# Fitting a minibinder to a polar site on DOPA 4,5-dioxygenase

A surface rich in histidine and arginine poses a problem of exchange: its polar groups are comfortable in water, and a binder that covers them has to replace the hydrogen bonds it takes away. This site on DOPA 4,5-dioxygenase from Burkholderiales is such a surface, with exposed loop backbone and a few nonpolar side chains mixed in. The binder is a helical protein of 65 residues.

Target sequence: MNATDTRTIADWHAHVYFDAVTRDAAWQLRQVIEARFASELQSGALRLGRFHERPVGPHPMWSFQLGFGAGLLTPMLAWLALNHGALDVFMHPNTGDALVDHRDSAVWIGRSHVLVLDRLIA

Starting design: QRPRTAAEIIESYARRVPVPSLEDYEAAVDQAEYEVSARGIRVDDEVRALARRTLWRARLAYLRR

In silico complex, binder last:
Amino acid sequence: MNATDTRTIADWHAHVYFDAVTRDAAWQLRQVIEARFASELQSGALRLGRFHERPVGPHPMWSFQLGFGAGLLTPMLAWLALNHGALDVFMHPNTGDALVDHRDSAVWIGRSHVLVLDRLIA
Amino acid sequence: QRPRTAAEIIESYARRVPVPSLEDYEAAVDQAEYEVSARGIRVDDEVRALARRTLWRARLAYLRR
Repeated sequence: MNATDTRTIADWHAHVYFDAVTRDAAWQLRQVIEARFASELQSGALRLGRFHERPVGPHPMWSFQLGFGAGLLTPMLAWLALNHGALDVFMHPNTGDALVDHRDSAVWIGRSHVLVLDRLIA
Repeated sequence: QRPRTAAEIIESYARRVPVPSLEDYEAAVDQAEYEVSARGIRVDDEVRALARRTLWRARLAYLRR
């Protein structure tokens, strides 16, 4: 077995999953994240994606994305682990191989979900 | 193998997706942007504009069939 060099990771994404029932809870969590990580958002160290009220990409539910580099990985993971509430979070690295990144390198906070991997285009 | 550009990713997706309705168009734009994002490329206003133009052309081509 040859270990993959973690320096191949360009950045990380975390996707906060929700649906019509949990939509307001997800919006509230998004606002709390905006407040807690305001300086990181201002500097661009943390990026906040659109609030998708429909499935996008391989995600089986509605979601919004957080993007961040290795320097924010530890604080982001720790904060989400303690504050995700009833919402599930899918985290993955970005290495340039989207299929591997989503299928093989997934980190789940809360419950895991079956991704719709056919929607990822090679 | 060189990394694909945002334009190449979007055009590749646009060739494969049926876009018969405005709802399908909006979903396809969102999907195209996600494909760019999933490859570690930042989705800025330029990428968003490109996705919308490319998928609109795909819709027009679909409707001509």

All structures and outcomes here are computed predictions, and measured binding could differ.

In the starting model, binder helix 2 makes most of the contacts, including salt bridges from its D30 to target R50 and R54. Each variant in this ranked series is made from the best design so far and compared with it. A mutation carries forward only where stated.

## 1. Y34->W

Binder Y34, in helix 2, rests against target H15 and the V56 to H59 loop, and hydrogen-bonds to target H59 and H102. Today's predicted call on Y34->W: it reduces binding.

The model cannot place the variant with confidence. Tryptophan is bulkier and has no hydroxyl, so it may suit neither the space nor the histidines.

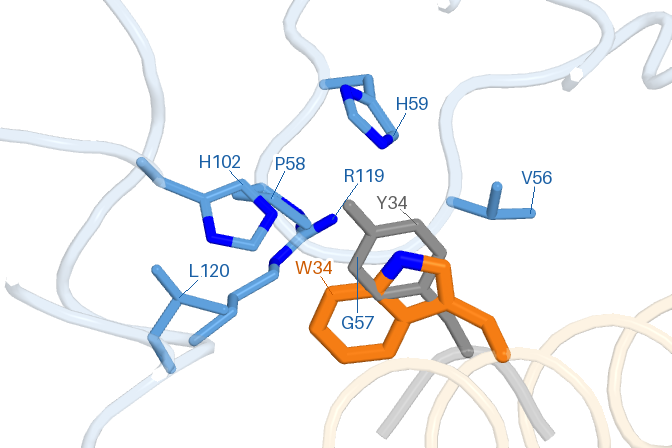
Binder Y34->W near target V56 to H59, H102, R119 and L120, with the old side chain gray, the new one orange and target residues blue. The close-ups each come from a single predicted structure, whose polar contacts are dashed; the text goes by what most predictions agree on, which may be fewer bonds.

## 2. E33->Q

Binder E33, in helix 2, forms a salt bridge with target R50. For the E33->Q variant, binding to the target probably deteriorates.

No reliable complex emerges. Glutamine keeps nearly the same shape without the charge, which suggests that the charge is what R50 needs.

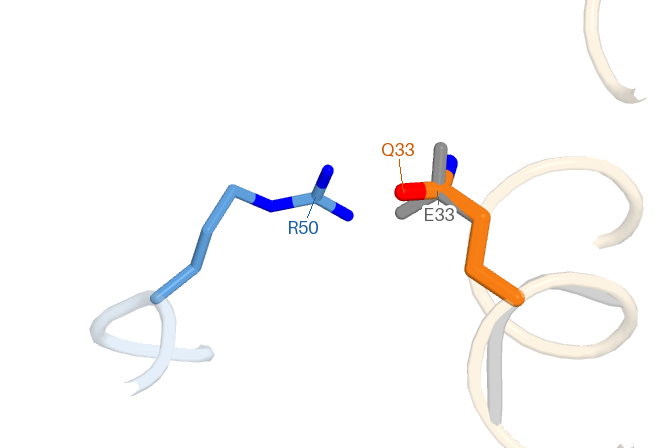
Binder E33->Q, overlaid on the earlier design's pose, beside target R50.

## 3. R16->L

Binder R16, in helix 1, only grazes target I121. Predicted affinity after R16->L: greatly improved. This becomes the best design so far, and L16 carries forward.

L16 settles against I121, plausibly because a compact hydrocarbon suits isoleucine better than a long, charged side chain does. Elsewhere, the binder E26 backbone gains a hydrogen bond to target R54, binder Y34 gains one to target H15, and binder Q31 closes against target G57. Binder E35 stops packing against I121, and binder R39 loses its bond to that residue's backbone.

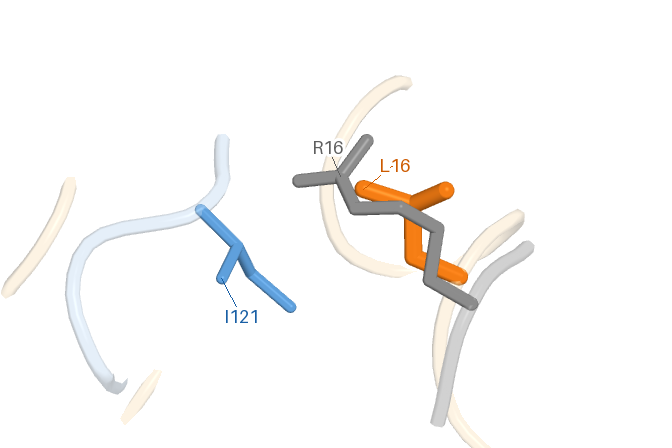
Binder R16->L beside target I121.

## 4. R4->M

Binder R4, in the N-terminal loop, hydrogen-bonds to the backbone of target A122. The predicted call on R4->M: it sharply reduces binding.

M4 finds no lasting contact. Binder E35 trades its own bond to A122 for packing against target I121, while the binder E26 bond to target R54 and binder Q31 packing against target G57 disappear. Methionine has neither a charge nor a side-chain donor, so it probably cannot hold this end of the target chain.

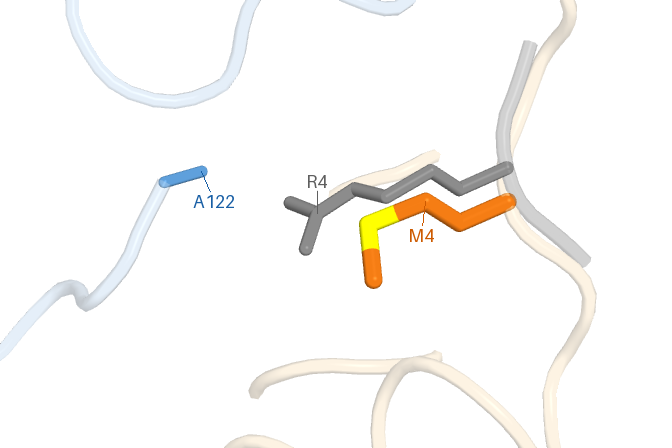
Binder R4->M with target A122.

## 5. Q31->L

Binder Q31, in helix 2, lies against target G57 and hydrogen-bonds to the backbones of G57 and R119. For the Q31->L variant, binding probably deteriorates severely.

Its position on the target is uncertain. Leucine may cover backbone polar groups without replacing the hydrogen bonds that the amide supplies.

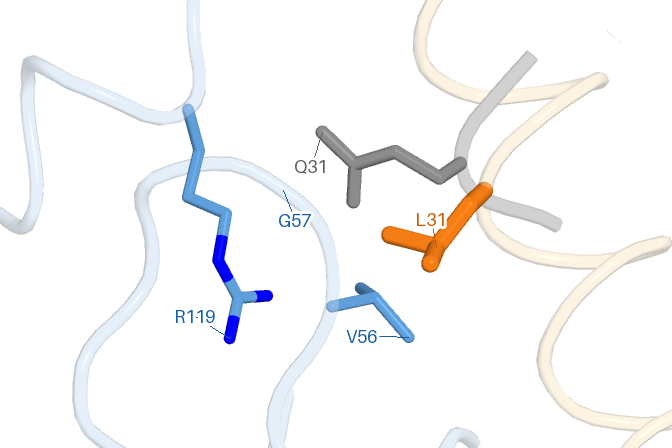
Binder Q31->L near target V56, G57 and R119.

## 6. E35->L

Binder E35, in helix 2, contacts target L120 and A122 and hydrogen-bonds to the target backbone at I121 and A122. Expected affinity after E35->L: about unchanged. E35 stays.

L35 keeps only the L120 contact. Binder S12 picks up a bond to the A122 backbone, but binder Y13 and L16 leave I121, and binder E26 loses its bond to target R54. Nonpolar contact and the new bond may offset these losses.

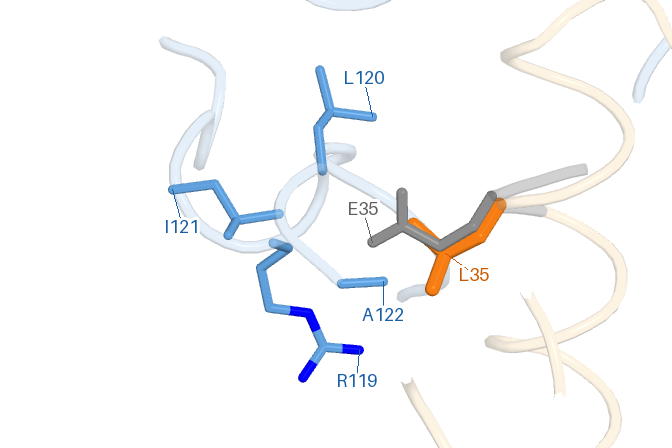
Binder E35->L alongside target R119, L120, I121 and A122.

## 7. A27->E

Binder A27, in helix 2, makes glancing contact with target R54. The computed call on A27->E: it reduces binding.

E27 also just brushes R54, forming no salt bridge, and binder Q31 no longer packs against target G57. The glutamate may give up some hydration without gaining a well-placed partner.

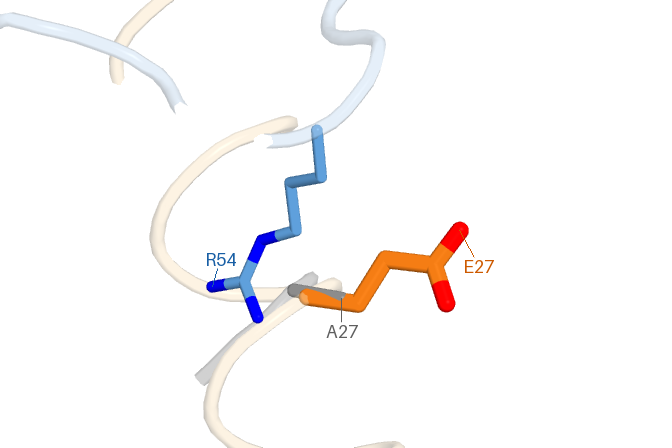
Binder A27->E near target R54.

## 8. E26->G

Binder E26, in helix 2, hydrogen-bonds to target R54 through its backbone. For the E26->G variant, binding probably persists about unchanged, and E26 is retained.

G26 makes the same bond, and binder R39 gains contact with target A122. A backbone bond needs no particular side chain, which likely explains the tolerance.

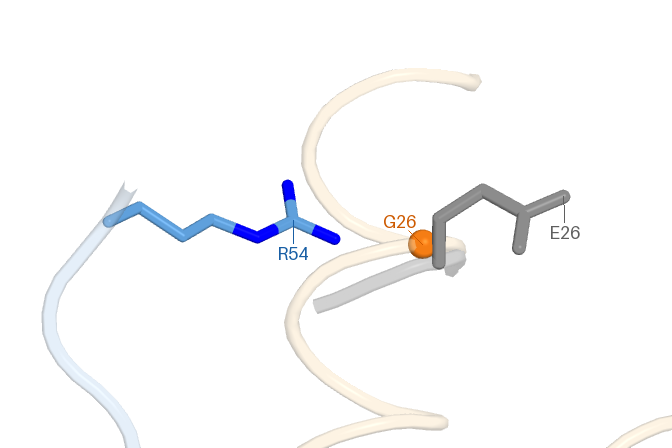
Binder E26->G beside target R54.

## 9. Y34->N

Binder Y34 now hydrogen-bonds to target H15, H59 and H102, and nestles among target H15, V56 to H59 and L120. Modelled affinity after Y34->N: greatly reduced.

The variant has no dependable placement. Asparagine can form hydrogen bonds, but it is probably too short to reach the histidines or fill the space left by the ring.

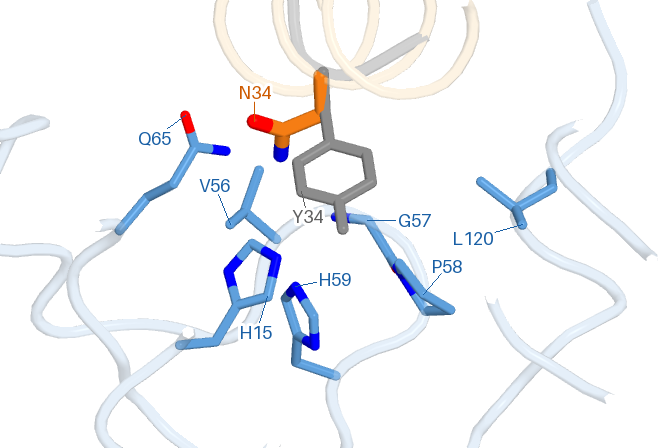
Binder Y34->N, overlaid on the earlier design's pose, among target H15, V56 to H59, Q65 and L120.

## 10. E33->Y

Binder E33 still pairs with the positive charge of target R50. The predicted call on E33->Y: it strongly reduces binding.

The model settles on no convincing arrangement. Aromatic rings can stack against arginine, but both neutral replacements rank below glutamate, pointing to a need for the salt bridge. Tyrosine's bulk may add to the cost.

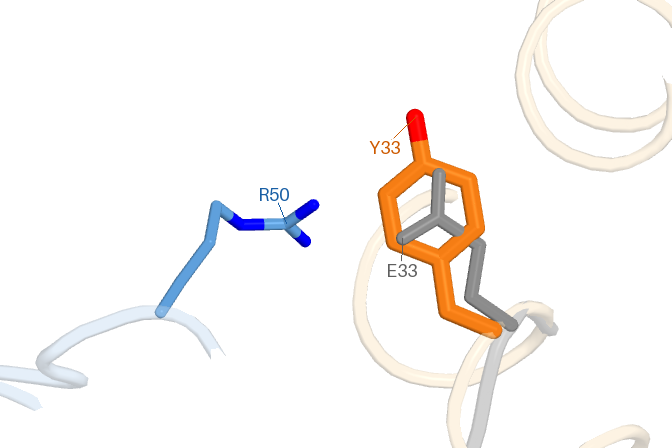
Binder E33->Y, superimposed on the earlier design's pose, with target R50.

## 11. S37->N

Binder S37, in helix 2, hydrogen-bonds to Q65 on a target strand. For the S37->N variant, binding probably deteriorates a great deal.

The complex is too uncertain to assign contacts. Asparagine is also polar, so the likelier trouble is its larger size or different bonding geometry.

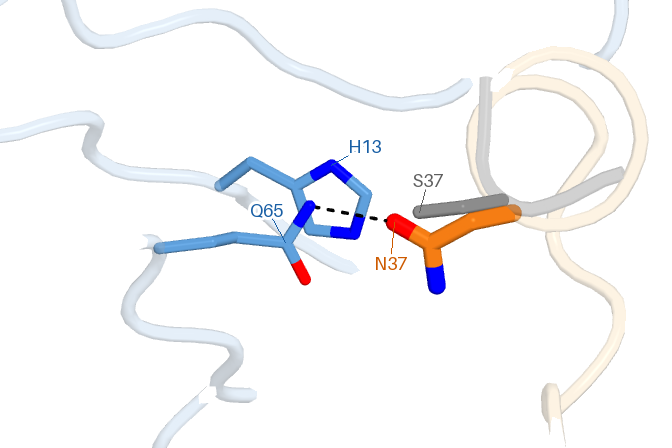
Binder S37->N near target H13 and Q65.

## 12. E11->R

Binder E11, in helix 1, has no consistent contact with the target. Predicted affinity after E11->R: reduced.

R11 has none either. Binder L16 leaves target I121 as binder E35 and R39 engage it. E35 also loses its bond to target A122, and binder Q31 its packing against target G57. No direct contact explains this, though added positive charge may be unwelcome near an arginine-rich site.

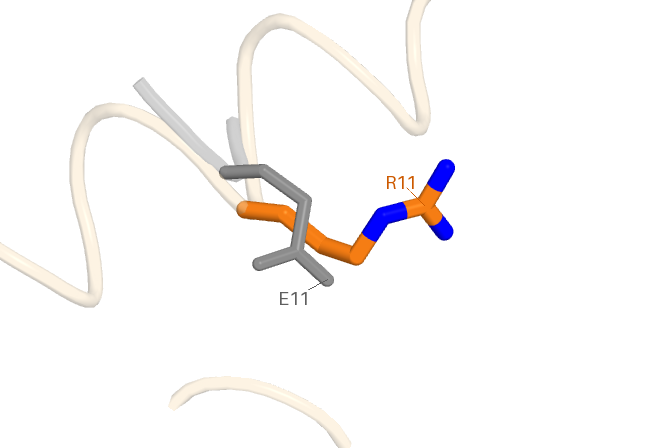
Binder E11->R, with no target residue near enough to draw.

## 13. Y34->L

Binder Y34 offers its ring to the target loop around P58 and hydrogen bonds to the nearby histidines. The modelled call on Y34->L: it greatly reduces binding.

No trustworthy pose results. With tryptophan and asparagine also ranking lower, the position seems to need tyrosine's combination of a flat ring and a hydroxyl at its tip.

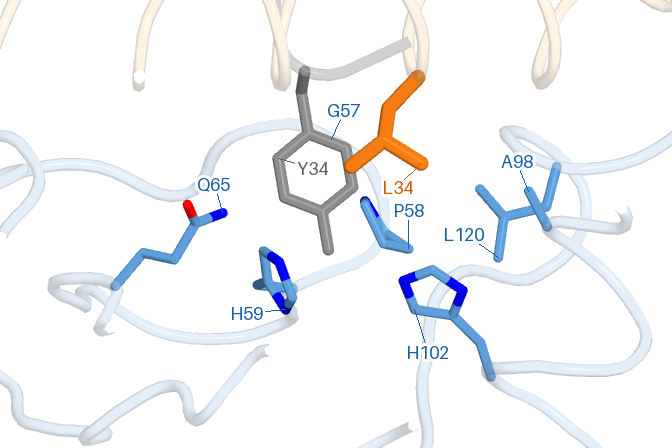
Binder Y34->L among target G57, P58, H59, Q65, A98, H102 and L120.

## 14. R42->Y

Binder R42, in the loop after helix 2, lies against target R47 despite their like charges. For the R42->Y variant, binding probably deteriorates sharply.

Y42 still touches R47. Binder E35 and R39 gain contacts with target I121, but binder L16 loses its own, and binder E26 and Q31 loosen their hold on target R54 and G57. Removing a repulsion might be expected to help, and the local contacts do not explain why it fails here.

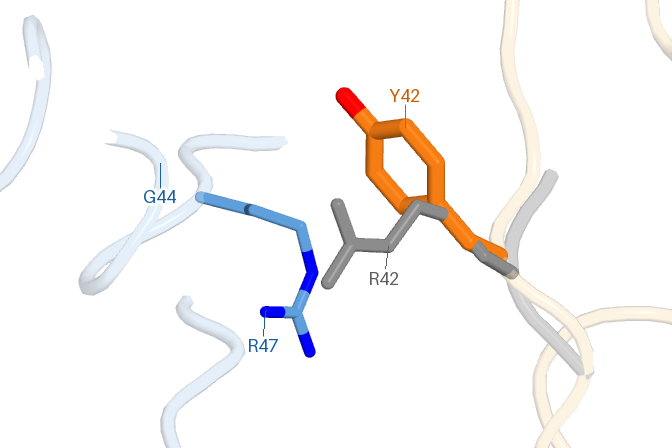
Binder R42->Y near target G44 and R47.

## 15. S37->Q

Binder S37 reaches target Q65 with a short hydroxyl side chain. Computed affinity after S37->Q: much reduced.

Q37 keeps the Q65 hydrogen bond and adds contact with target H13, while binder E35 gains packing against target I121. However, binder R4 and E35 lose their bonds to target A122, as binder E26 does to target R54. Together with the asparagine result, this suggests that a larger side chain pushes the binder out of register.

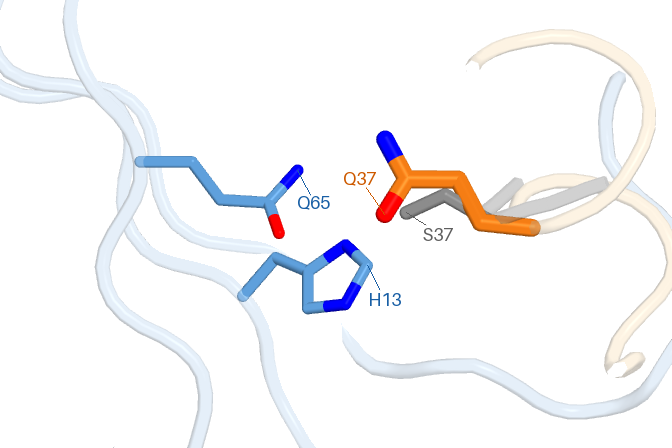
Binder S37->Q beside target H13 and Q65.

## 16. R4->I

Binder R4 links the N-terminal loop to the target A122 backbone. The predicted call on R4->I: it reduces binding by a wide margin.

I4 makes no stable contact. Binder E35 shifts from A122 to target I121, and binder R39 loses contact with target A98. Flexible methionine and branched isoleucine fare alike, so the likely cause is the missing charged, hydrogen-bonding tip.

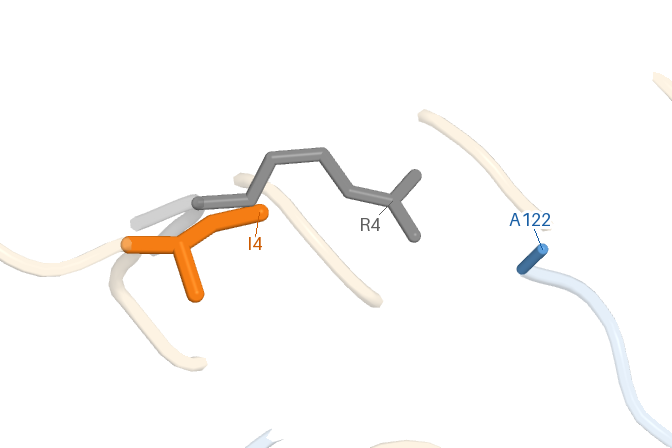
Binder R4->I with target A122.

## 17. Q31->N

Binder Q31 bonds to the target backbone at G57 and R119 and presses against G57. For the Q31->N variant, binding probably improves. N31 carries forward in the best design so far.

N31 keeps only the hydrogen bond to G57, so the contacts alone do not explain the gain. The shorter amide may fit with less strain or lose less freedom on binding.

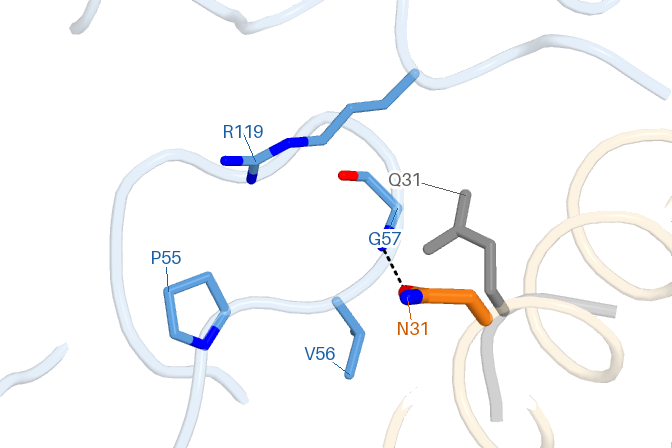
Binder Q31->N near target P55, V56, G57 and R119.

## 18. N31->Y

Binder N31 hydrogen-bonds to the target G57 backbone. Expected affinity after N31->Y: greatly reduced.

The model cannot dock the variant convincingly. The ring is probably too large for a spot that, judging also from leucine, prefers a compact polar group.

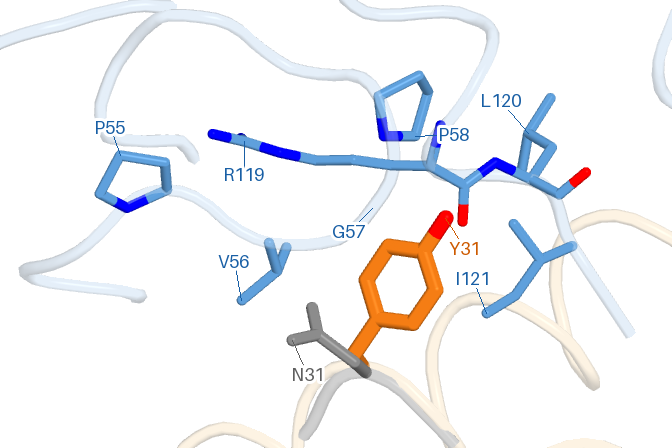
Binder N31->Y, overlaid on the earlier design's pose, among target P55 to P58 and R119 to I121.

## What this target wants from a binder

The best design overall is R16->L/Q31->N, predicted to bind far better than the start.

Final design: QRPRTAAEIIESYARLVPVPSLEDYEAAVDNAEYEVSARGIRVDDEVRALARRTLWRARLAYLRR

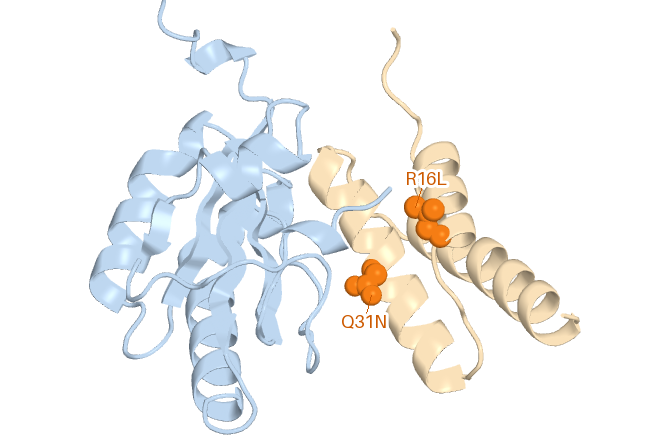
The final complex, with the target pale blue, the binder pale orange and the changed binder side chains L16 and N31 as orange spheres.

The predictions favor a closely fitted polar face on binder helix 2: tyrosine at 34 for the target histidines and the P58 loop, a short amide at 31 for the target G57 backbone, and a small serine at 37 for target Q65. They also favor an acid at 33 opposite target R50. Binder D30 pairs with target R50 and R54, though no trial tests it.

At the end of the target chain, they favor leucine at binder 16, joining binder Y13 against target I121, and arginine at binder 4 for the A122 backbone. Arginine also outranks tyrosine at binder 42, despite the neighboring like charge. Binder 26 tolerates glycine, and 35 tolerates leucine.

On the binder, the predictions argue against replacing Y34, enlarging S37, neutralizing E33, putting hydrophobic side chains at 4 or 31, adding an acid at 27, and reversing the charge at 11.